The starting design is a 90-residue minibinder that sets a four-stranded sheet and one helix against its target, a sialate O-acetylesterase domain-containing protein. All structures and outcomes here are predictions from a structural model, plausible but never checked by experiment.

Target sequence: MRQDKNFYVFLSLGQSNMEGFPGIEEQDKGPVSERFQVLAAVDFPSQKREKGRWYTATPPLCRPNAGIGPSDYFGRTLVEKLPAQIKVGIVNVSVAGCKLELFDKDHAAEYATTAPGWMKGIIAAYGGNPYLRLVELGKLAQKDGVIKGILLHQGESNTGDKDWPKNVKALYESLLKDLSLKPEDVPLLAGELVHKDQGGACASMNPIIGELPKLIPTAHVISSAGCPSRPDHLHFTPTGYRELGKRYAQKMLSLLGG

Starting binder sequence: MKKITEKELEEILEKVLKEFPLLNEFSIQEIQGLKDYYIAVLADEDGDFLVVVVYKDGEVLVFPFTRMKNADEEFMEKVKKRIEELIKEL

A model of the two together, with the target as the first chain:
Amino acid sequence: MRQDKNFYVFLSLGQSNMEGFPGIEEQDKGPVSERFQVLAAVDFPSQKREKGRWYTATPPLCRPNAGIGPSDYFGRTLVEKLPAQIKVGIVNVSVAGCKLELFDKDHAAEYATTAPGWMKGIIAAYGGNPYLRLVELGKLAQKDGVIKGILLHQGESNTGDKDWPKNVKALYESLLKDLSLKPEDVPLLAGELVHKDQGGACASMNPIIGELPKLIPTAHVISSAGCPSRPDHLHFTPTGYRELGKRYAQKMLSLLGG
Amino acid sequence: MKKITEKELEEILEKVLKEFPLLNEFSIQEIQGLKDYYIAVLADEDGDFLVVVVYKDGEVLVFPFTRMKNADEEFMEKVKKRIEELIKEL
Repeated sequence: MRQDKNFYVFLSLGQSNMEGFPGIEEQDKGPVSERFQVLAAVDFPSQKREKGRWYTATPPLCRPNAGIGPSDYFGRTLVEKLPAQIKVGIVNVSVAGCKLELFDKDHAAEYATTAPGWMKGIIAAYGGNPYLRLVELGKLAQKDGVIKGILLHQGESNTGDKDWPKNVKALYESLLKDLSLKPEDVPLLAGELVHKDQGGACASMNPIIGELPKLIPTAHVISSAGCPSRPDHLHFTPTGYRELGKRYAQKMLSLLGG
Repeated sequence: MKKITEKELEEILEKVLKEFPLLNEFSIQEIQGLKDYYIAVLADEDGDFLVVVVYKDGEVLVFPFTRMKNADEEFMEKVKKRIEELIKEL
């Protein structure tokens, strides 16, 4: 298949809020435009999806047991607003509960050996190294389309870590290098965690996330203010995910010039 | 008072999932450790889910967030009590 300059691909990574909290509401099941595609990062036996293939982006996007997340309404909003010939693809490699360090390519194997049993299964589905899976699928996606951005939602497990912004910078630069990308062509969009106005259990991390643009000129922070939280104060509701996803899309549209 | 570890909680939850027929298709989707408590997300592939909050001092709260018709207050209390019993046995 020849590369299509009109197929915009976005890499999503993070933890449980980027996977999407379990449960898919009827309104979110579809219809989903065929212009919005997901590259399966793992096999989805229940949905009959094979790793490494594109599918219309009906939820879940990340892995079999996930729900909707910000990526769902990011992509739906983009195809709604962009010219009709533009397609949007998502590659989502996210791991519930993980620290950012799981995405350090040189540390991931060690991280995997000490991870909790429930997380080891998720990591194993990514071949033992989620960072390398993301790069592998990014390269595969580059054969079909053009990578236009990286979407991040992570930080709950790193709450209070003042080194998190520089570690994100290192991760971003590593992805750009390994995929032969330039930062001016591939902005980083990072979402805030459940906001303090919703009682967010990790809301004190949001000022730390807010430092990203100071270290990374092509990074942009997506506000979660007013996005509803589930009663656990850690996960967004489906309404929260839909709104947050639209905000990621609004920022990306402004960066694309449109 | 002994503080429960994530590994101990994982083992307890795996046992509880096996003991309750309504939960036998559920698996642990996440255990998130916070300063004073864990949040555990249990779910099946049909979109049914439970959230269990376990404080590191042993207090347990179970939140039914699904439209799961067979999971009434009595069922939730039984799950809660069973987790509490297993914590006490640590």

The binder's helix residues Glu6 and Glu10 meet target Trp118, as do Ile28, Glu30 and Ile31 on its first strand. From that strand, Gln29 hydrogen-bonds to target Arg63, Glu30 to Ser16 and His235, and Gln32 to Gln15 and Ser157. The other strands cover target loops at Phe21, Pro22, Pro231, Asp232 and Leu234. Each round makes one or more swaps in the reference, the best binder so far.

Problem: What does the loop swap E25D do?

Solution: It is predicted to be helpful, and the variant becomes the reference. The side chain shortens but stays acidic. Neither version holds a contact with the target, so contacts do not explain the gain.

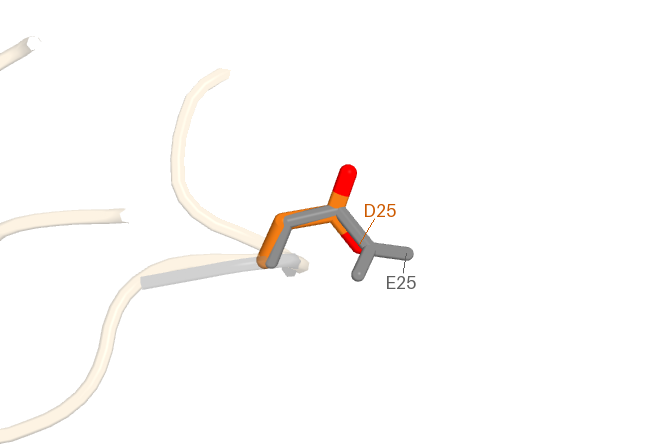
E25D, with the old side chain gray and the new one orange; target residues, blue in close-ups, are too distant to appear here. Throughout, dashed lines are the polar contacts of just the one model drawn; the text counts only contacts that most of the models share.

Problem: How does the binder fare with E10Y in the first helix and Y37V on the second strand?

Solution: It is expected to be a much weaker binder, and both swaps are dropped. Glu10 hydrogen-bonds to the backbone of target Gly117 and Trp118, while Tyr37 only grazes target Ala201. The variant cannot be placed reliably. Losing a carboxylate suited to backbone amides is a plausible cause, though neither swap is tested alone.

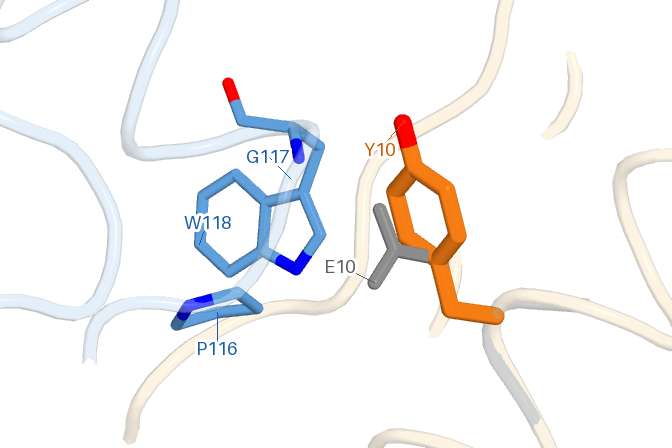
E10Y, overlaid on the earlier pose, beside target Pro116, Gly117 and Trp118.

Problem: What follows from I31F on the first strand?

Solution: The modelled interface deteriorates sharply, so Ile31 stays. Isoleucine rests against target Trp118, whereas with phenylalanine no dependable binding arrangement emerges. Both are hydrophobic, which suggests that the ring's size or shape is the difficulty.

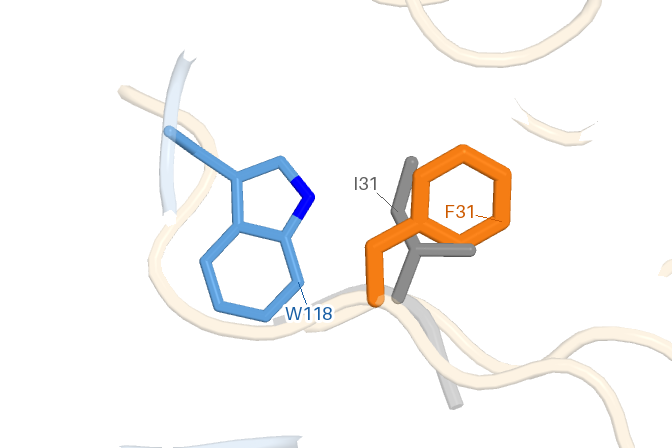
I31F next to target Trp118.

Problem: How does Y37R, on the second strand, compare with the reference?

Solution: It is superior by the score and is carried forward. Arginine brings a flexible, positive side chain, yet like tyrosine it only brushes target Ala201. The contacts offer no clear reason for the improvement.

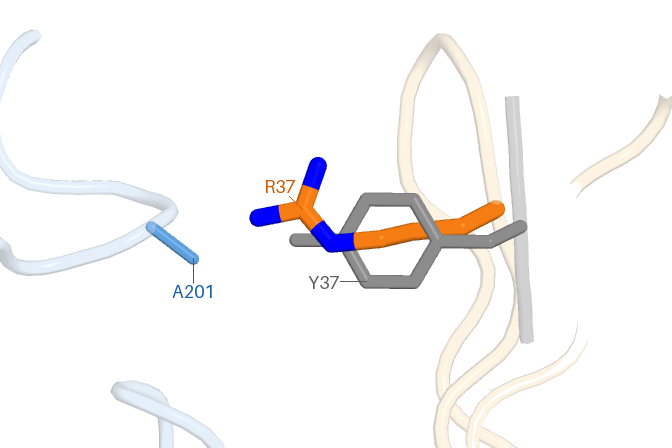
Y37R near target Ala201.

Problem: What happens when strand swaps L34V and I39V join loop swaps E45R and R67Y?

Solution: The set is predicted to be very harmful and is discarded. Positions 34 and 45 remain marginal contacts, Val39 sits against target Asp232 and Leu234 as isoleucine does, and Tyr67 gains packing with target Gly23. Elsewhere, binder Gln32 loses contact with target Glu156. The smaller valines may fill the interface less well, but no single swap can be blamed.

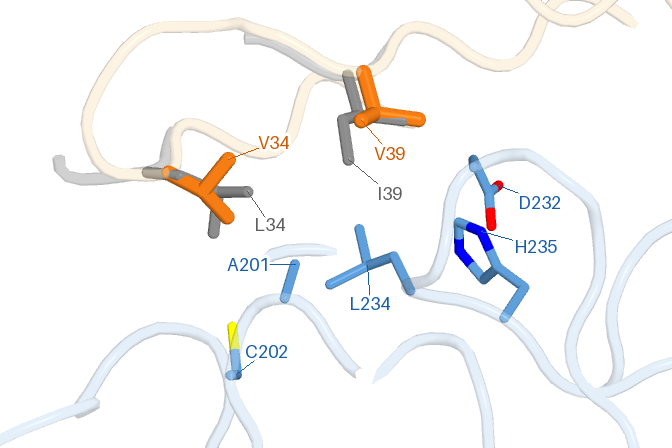
I39V and L34V with target Ala201, Cys202, Asp232, Leu234 and His235.

Problem: What is the joint effect of Q29N, A43S, P64L and F65Y, all in the sheet?

Solution: The modelled interface improves, and all four enter the reference. Asn29 trades glutamine's hydrogen bond to target Arg63 for glancing contacts, while Ser43 keeps alanine's packing against target Pro22. Position 64 stays out of contact. Tyr65 just reaches target Arg230, where Phe65 by this stage has no stable partner. The credit cannot be assigned to one swap.

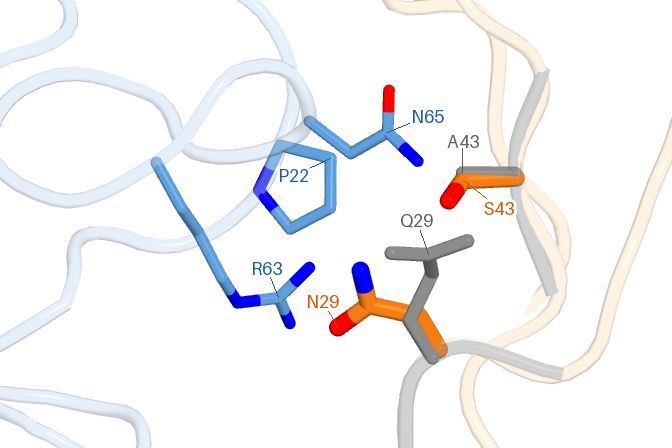
Q29N and A43S with target Pro22, Arg63 and Asn65.

Problem: Where do E6L in the first helix and V41R on the second strand leave the design?

Solution: It is far inferior by the score, and the reference stands. Leu6 leans on target Pro116 but lacks glutamate's hydrogen bond to Trp118. Arg41 retains valine's contacts with target Phe21 and Pro22 and adds a salt bridge to Glu19. The lost bond, or the cost of a charge on a nonpolar patch, may outweigh that bridge.

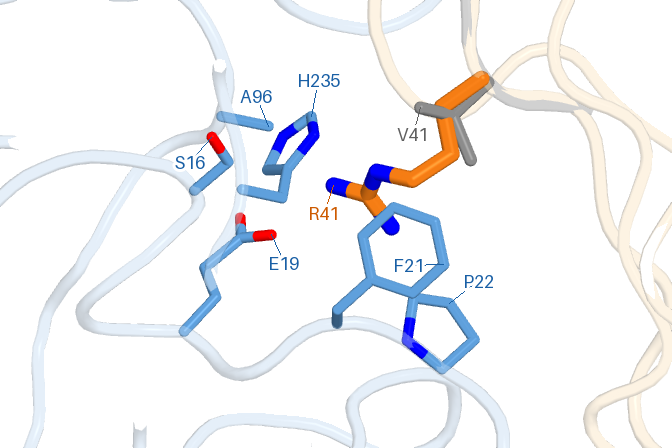
V41R among target residues including Glu19, Phe21 and Pro22.

Problem: What comes of D48F on the third strand together with R67N in a loop?

Solution: The variant is expected to be a stronger binder and takes over as the reference. Two charged side chains become neutral, but neither position engages the target steadily before or after, leaving the gain unexplained.

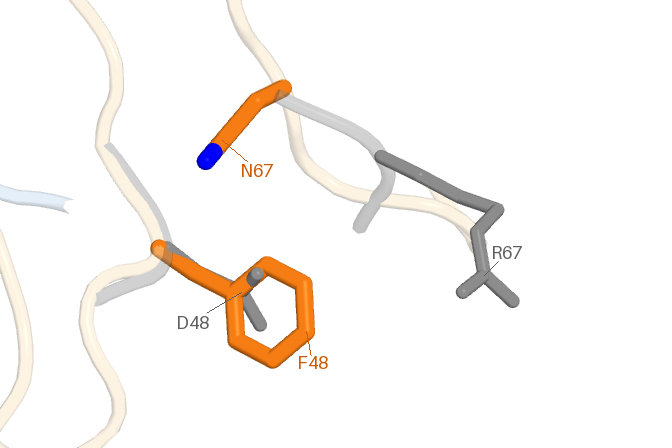
R67N and D48F, with no target residue near enough to draw.

Problem: How does the interface respond to I39K on the second strand?

Solution: The modelled interface deteriorates greatly, and Ile39 is retained. Isoleucine lies against target Asp232 and Leu234; lysine forms a salt bridge with Asp232 but gives up Leu234. Binder Glu10, Asn29 and Ser43 gain contacts, yet Glu30 loses its hydrogen bond to target Ser16, and Gln32 those to Gln15 and Ser157. Isoleucine's fit may help hold the neighbouring strand in place for these bonds.

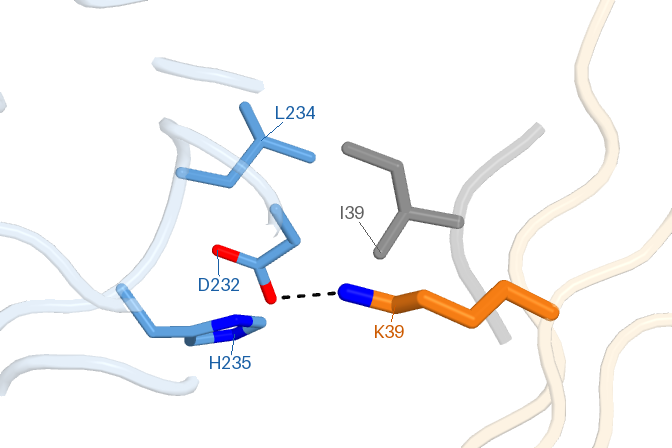
I39K beside target Asp232, Leu234 and His235.

Problem: What do S43V on the second strand and G47N on the third do?

Solution: They are predicted to be harmless but bring no gain, and are not kept. Val43 adds target Asn65 to serine's contact with Pro22, while Asn47 loses glycine's faint touch on Pro22 and Gly23. Binder Glu6 and Glu10 also lose hydrogen bonds to target Trp118. Gains and losses may cancel.

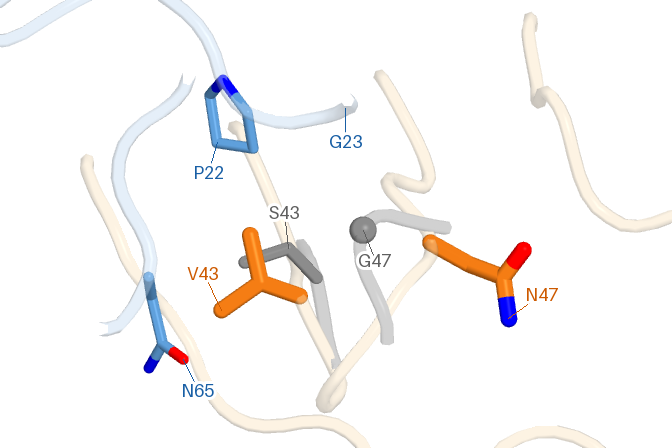
S43V and G47N with target Pro22, Gly23 and Asn65.

Problem: How does F49Y, on the third strand, turn out?

Solution: It is about level by the score, so Phe49 remains. Either ring lies against target Phe21. Tyrosine's hydroxyl adds a hydrogen bond to target Arg230, perhaps worth little more than the bonds to water it replaces.

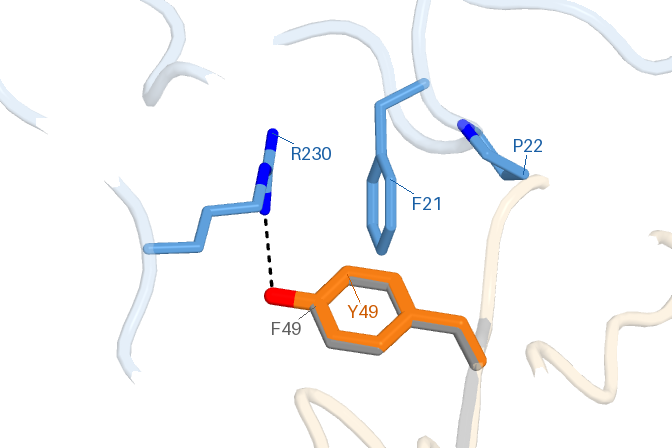
F49Y with target Phe21, Pro22 and Arg230.

Problem: What results from N29Q, which restores the starting residue on the first strand?

Solution: Binding is expected to be about as strong, and Asn29 stays. The longer glutamine regains its hydrogen bond to target Arg63 and its packing with Asn65, but binder Gln32 loses its bond to target Gln15. The tie suggests that Q29N is not the main source of the earlier joint gain.

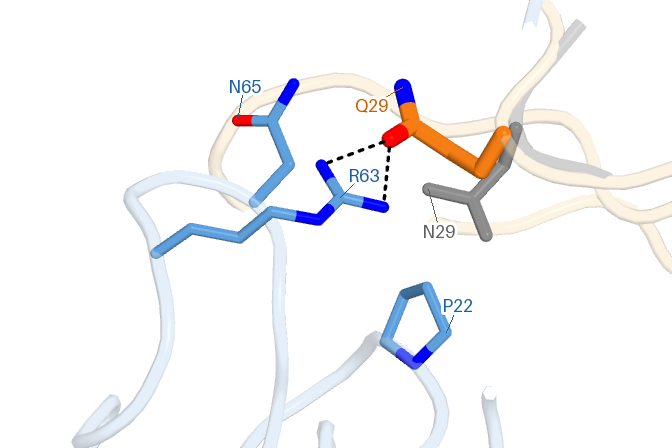
N29Q near target Pro22, Arg63 and Asn65.

Problem: What is the effect of E10R in the first helix with E45A in a loop?

Solution: This pair is predicted to be severely harmful and is set aside. In the reference, Glu10 bonds to the target backbone at Gly117 and Trp118, and Glu45 merely skims target Asn65. The variant has no trustworthy placement. The echo of the E10Y round points toward Glu10, although both rounds include a second swap.

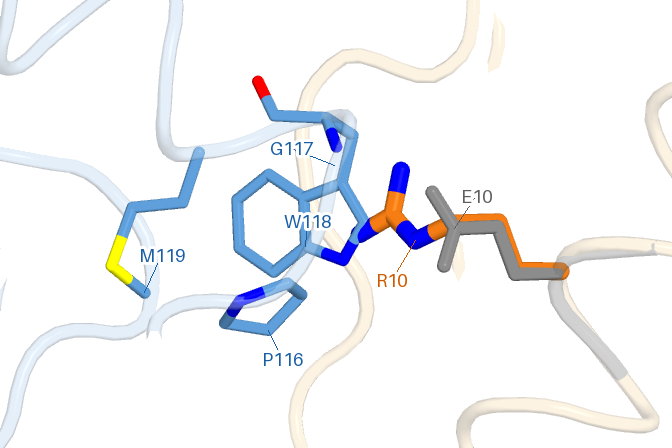
E10R, overlaid on the earlier pose, with target Pro116, Gly117, Trp118 and Met119.

Problem: How does the helix swap E10L fare alongside sheet swaps N29E, E30Y and F49G?

Solution: A much weaker binder is expected, and the reference is unchanged. Leu10 loses glutamate's backbone bonds, Gly49 leaves target Phe21, and binder Ile28 slips off target Trp118. Tyr30 keeps a hydrogen bond to target His235 but not to Ser16. A salt bridge from Glu29 to target Arg63 and new packing of binder Leu34 against target Leu234 apparently cannot offset these combined losses.

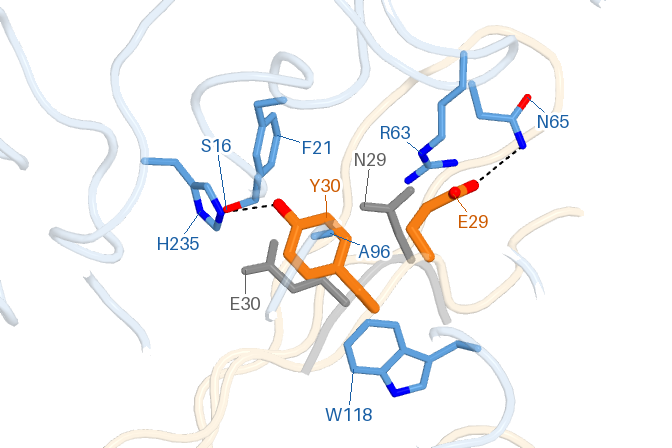
E30Y and N29E among target residues including Ser16, Arg63, Asn65, Trp118 and His235.

Problem: What happens with N29Q, Q32P and Y65Q in the sheet, plus N70G in a loop?

Solution: The variant is markedly inferior by the score and is not adopted. It sits differently, with Gln29 now against target Trp118. Pro32 meets target Ser157 and Thr159 without glutamine's hydrogen bonds. Gln65 loses the hold that Tyr65 by now has on target Arg230, Pro231 and Asp232, and position 70 stays out of contact. Proline lacks a backbone amide hydrogen and may distort the strand, but its effect is not isolated.

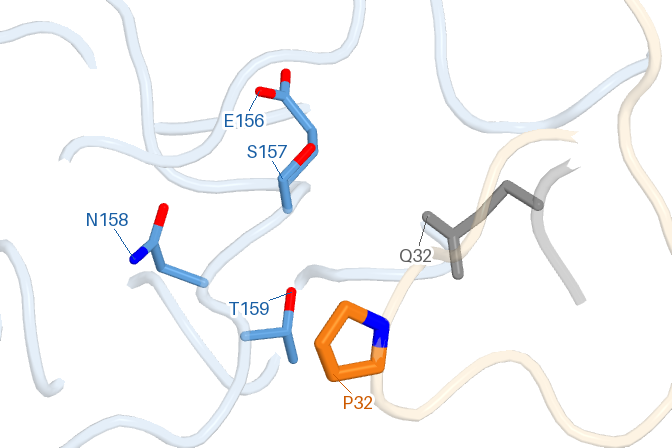
Q32P, with the old binder overlaid on the variant's pose, beside target Glu156, Ser157, Asn158 and Thr159.

The best design overall comes from round eight and carries E25D, Q29N, Y37R, A43S, D48F, P64L, F65Y and R67N. Its interface is confidently modelled, and it is expected to be a far stronger binder than the start.

Final binder sequence: MKKITEKELEEILEKVLKEFPLLNDFSINEIQGLKDRYIAVLSDEDGFFLVVVVYKDGEVLVFLYTNMKNADEEFMEKVKKRIEELIKEL

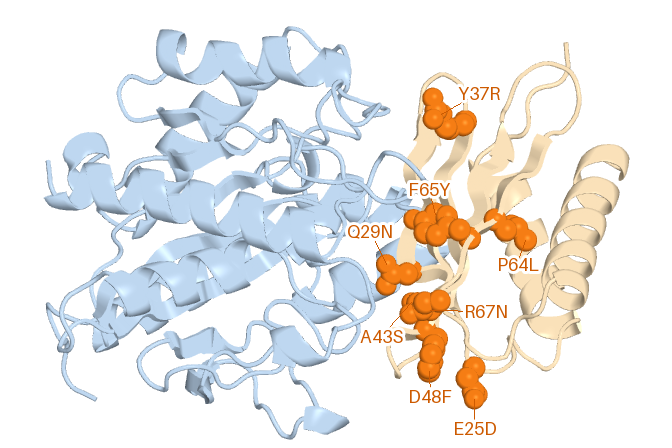
The final complex, with the target pale blue, the binder pale orange and side chains that differ from the start as orange spheres.

Against this target, the predictions favor a binder that surrounds target Trp118 with aliphatic Ile28 and Ile31 and the hydrogen-bonding carboxylates of Glu6 and Glu10. They favor polar Glu30 for target Ser16 and His235, and Gln32 for Gln15 and Ser157. Hydrophobic Ile39 suits target Leu234, while Val41, Val51 and an aromatic ring at 49 cover target Phe21. Binder Phe63 and Tyr65 rest on target Pro231, with Tyr65 also hydrogen-bonding to Asp232. Position 29 accepts asparagine or glutamine.

The predictions argue against phenylalanine at 31 and lysine at 39. Less certainly, because the swaps come in groups, they disfavor replacing Glu10 or Glu30, a proline at 32 and an arginine at 41. A new salt bridge is no assurance of progress: the predicted gains come from peripheral swaps that preserve the central packing and hydrogen bonds.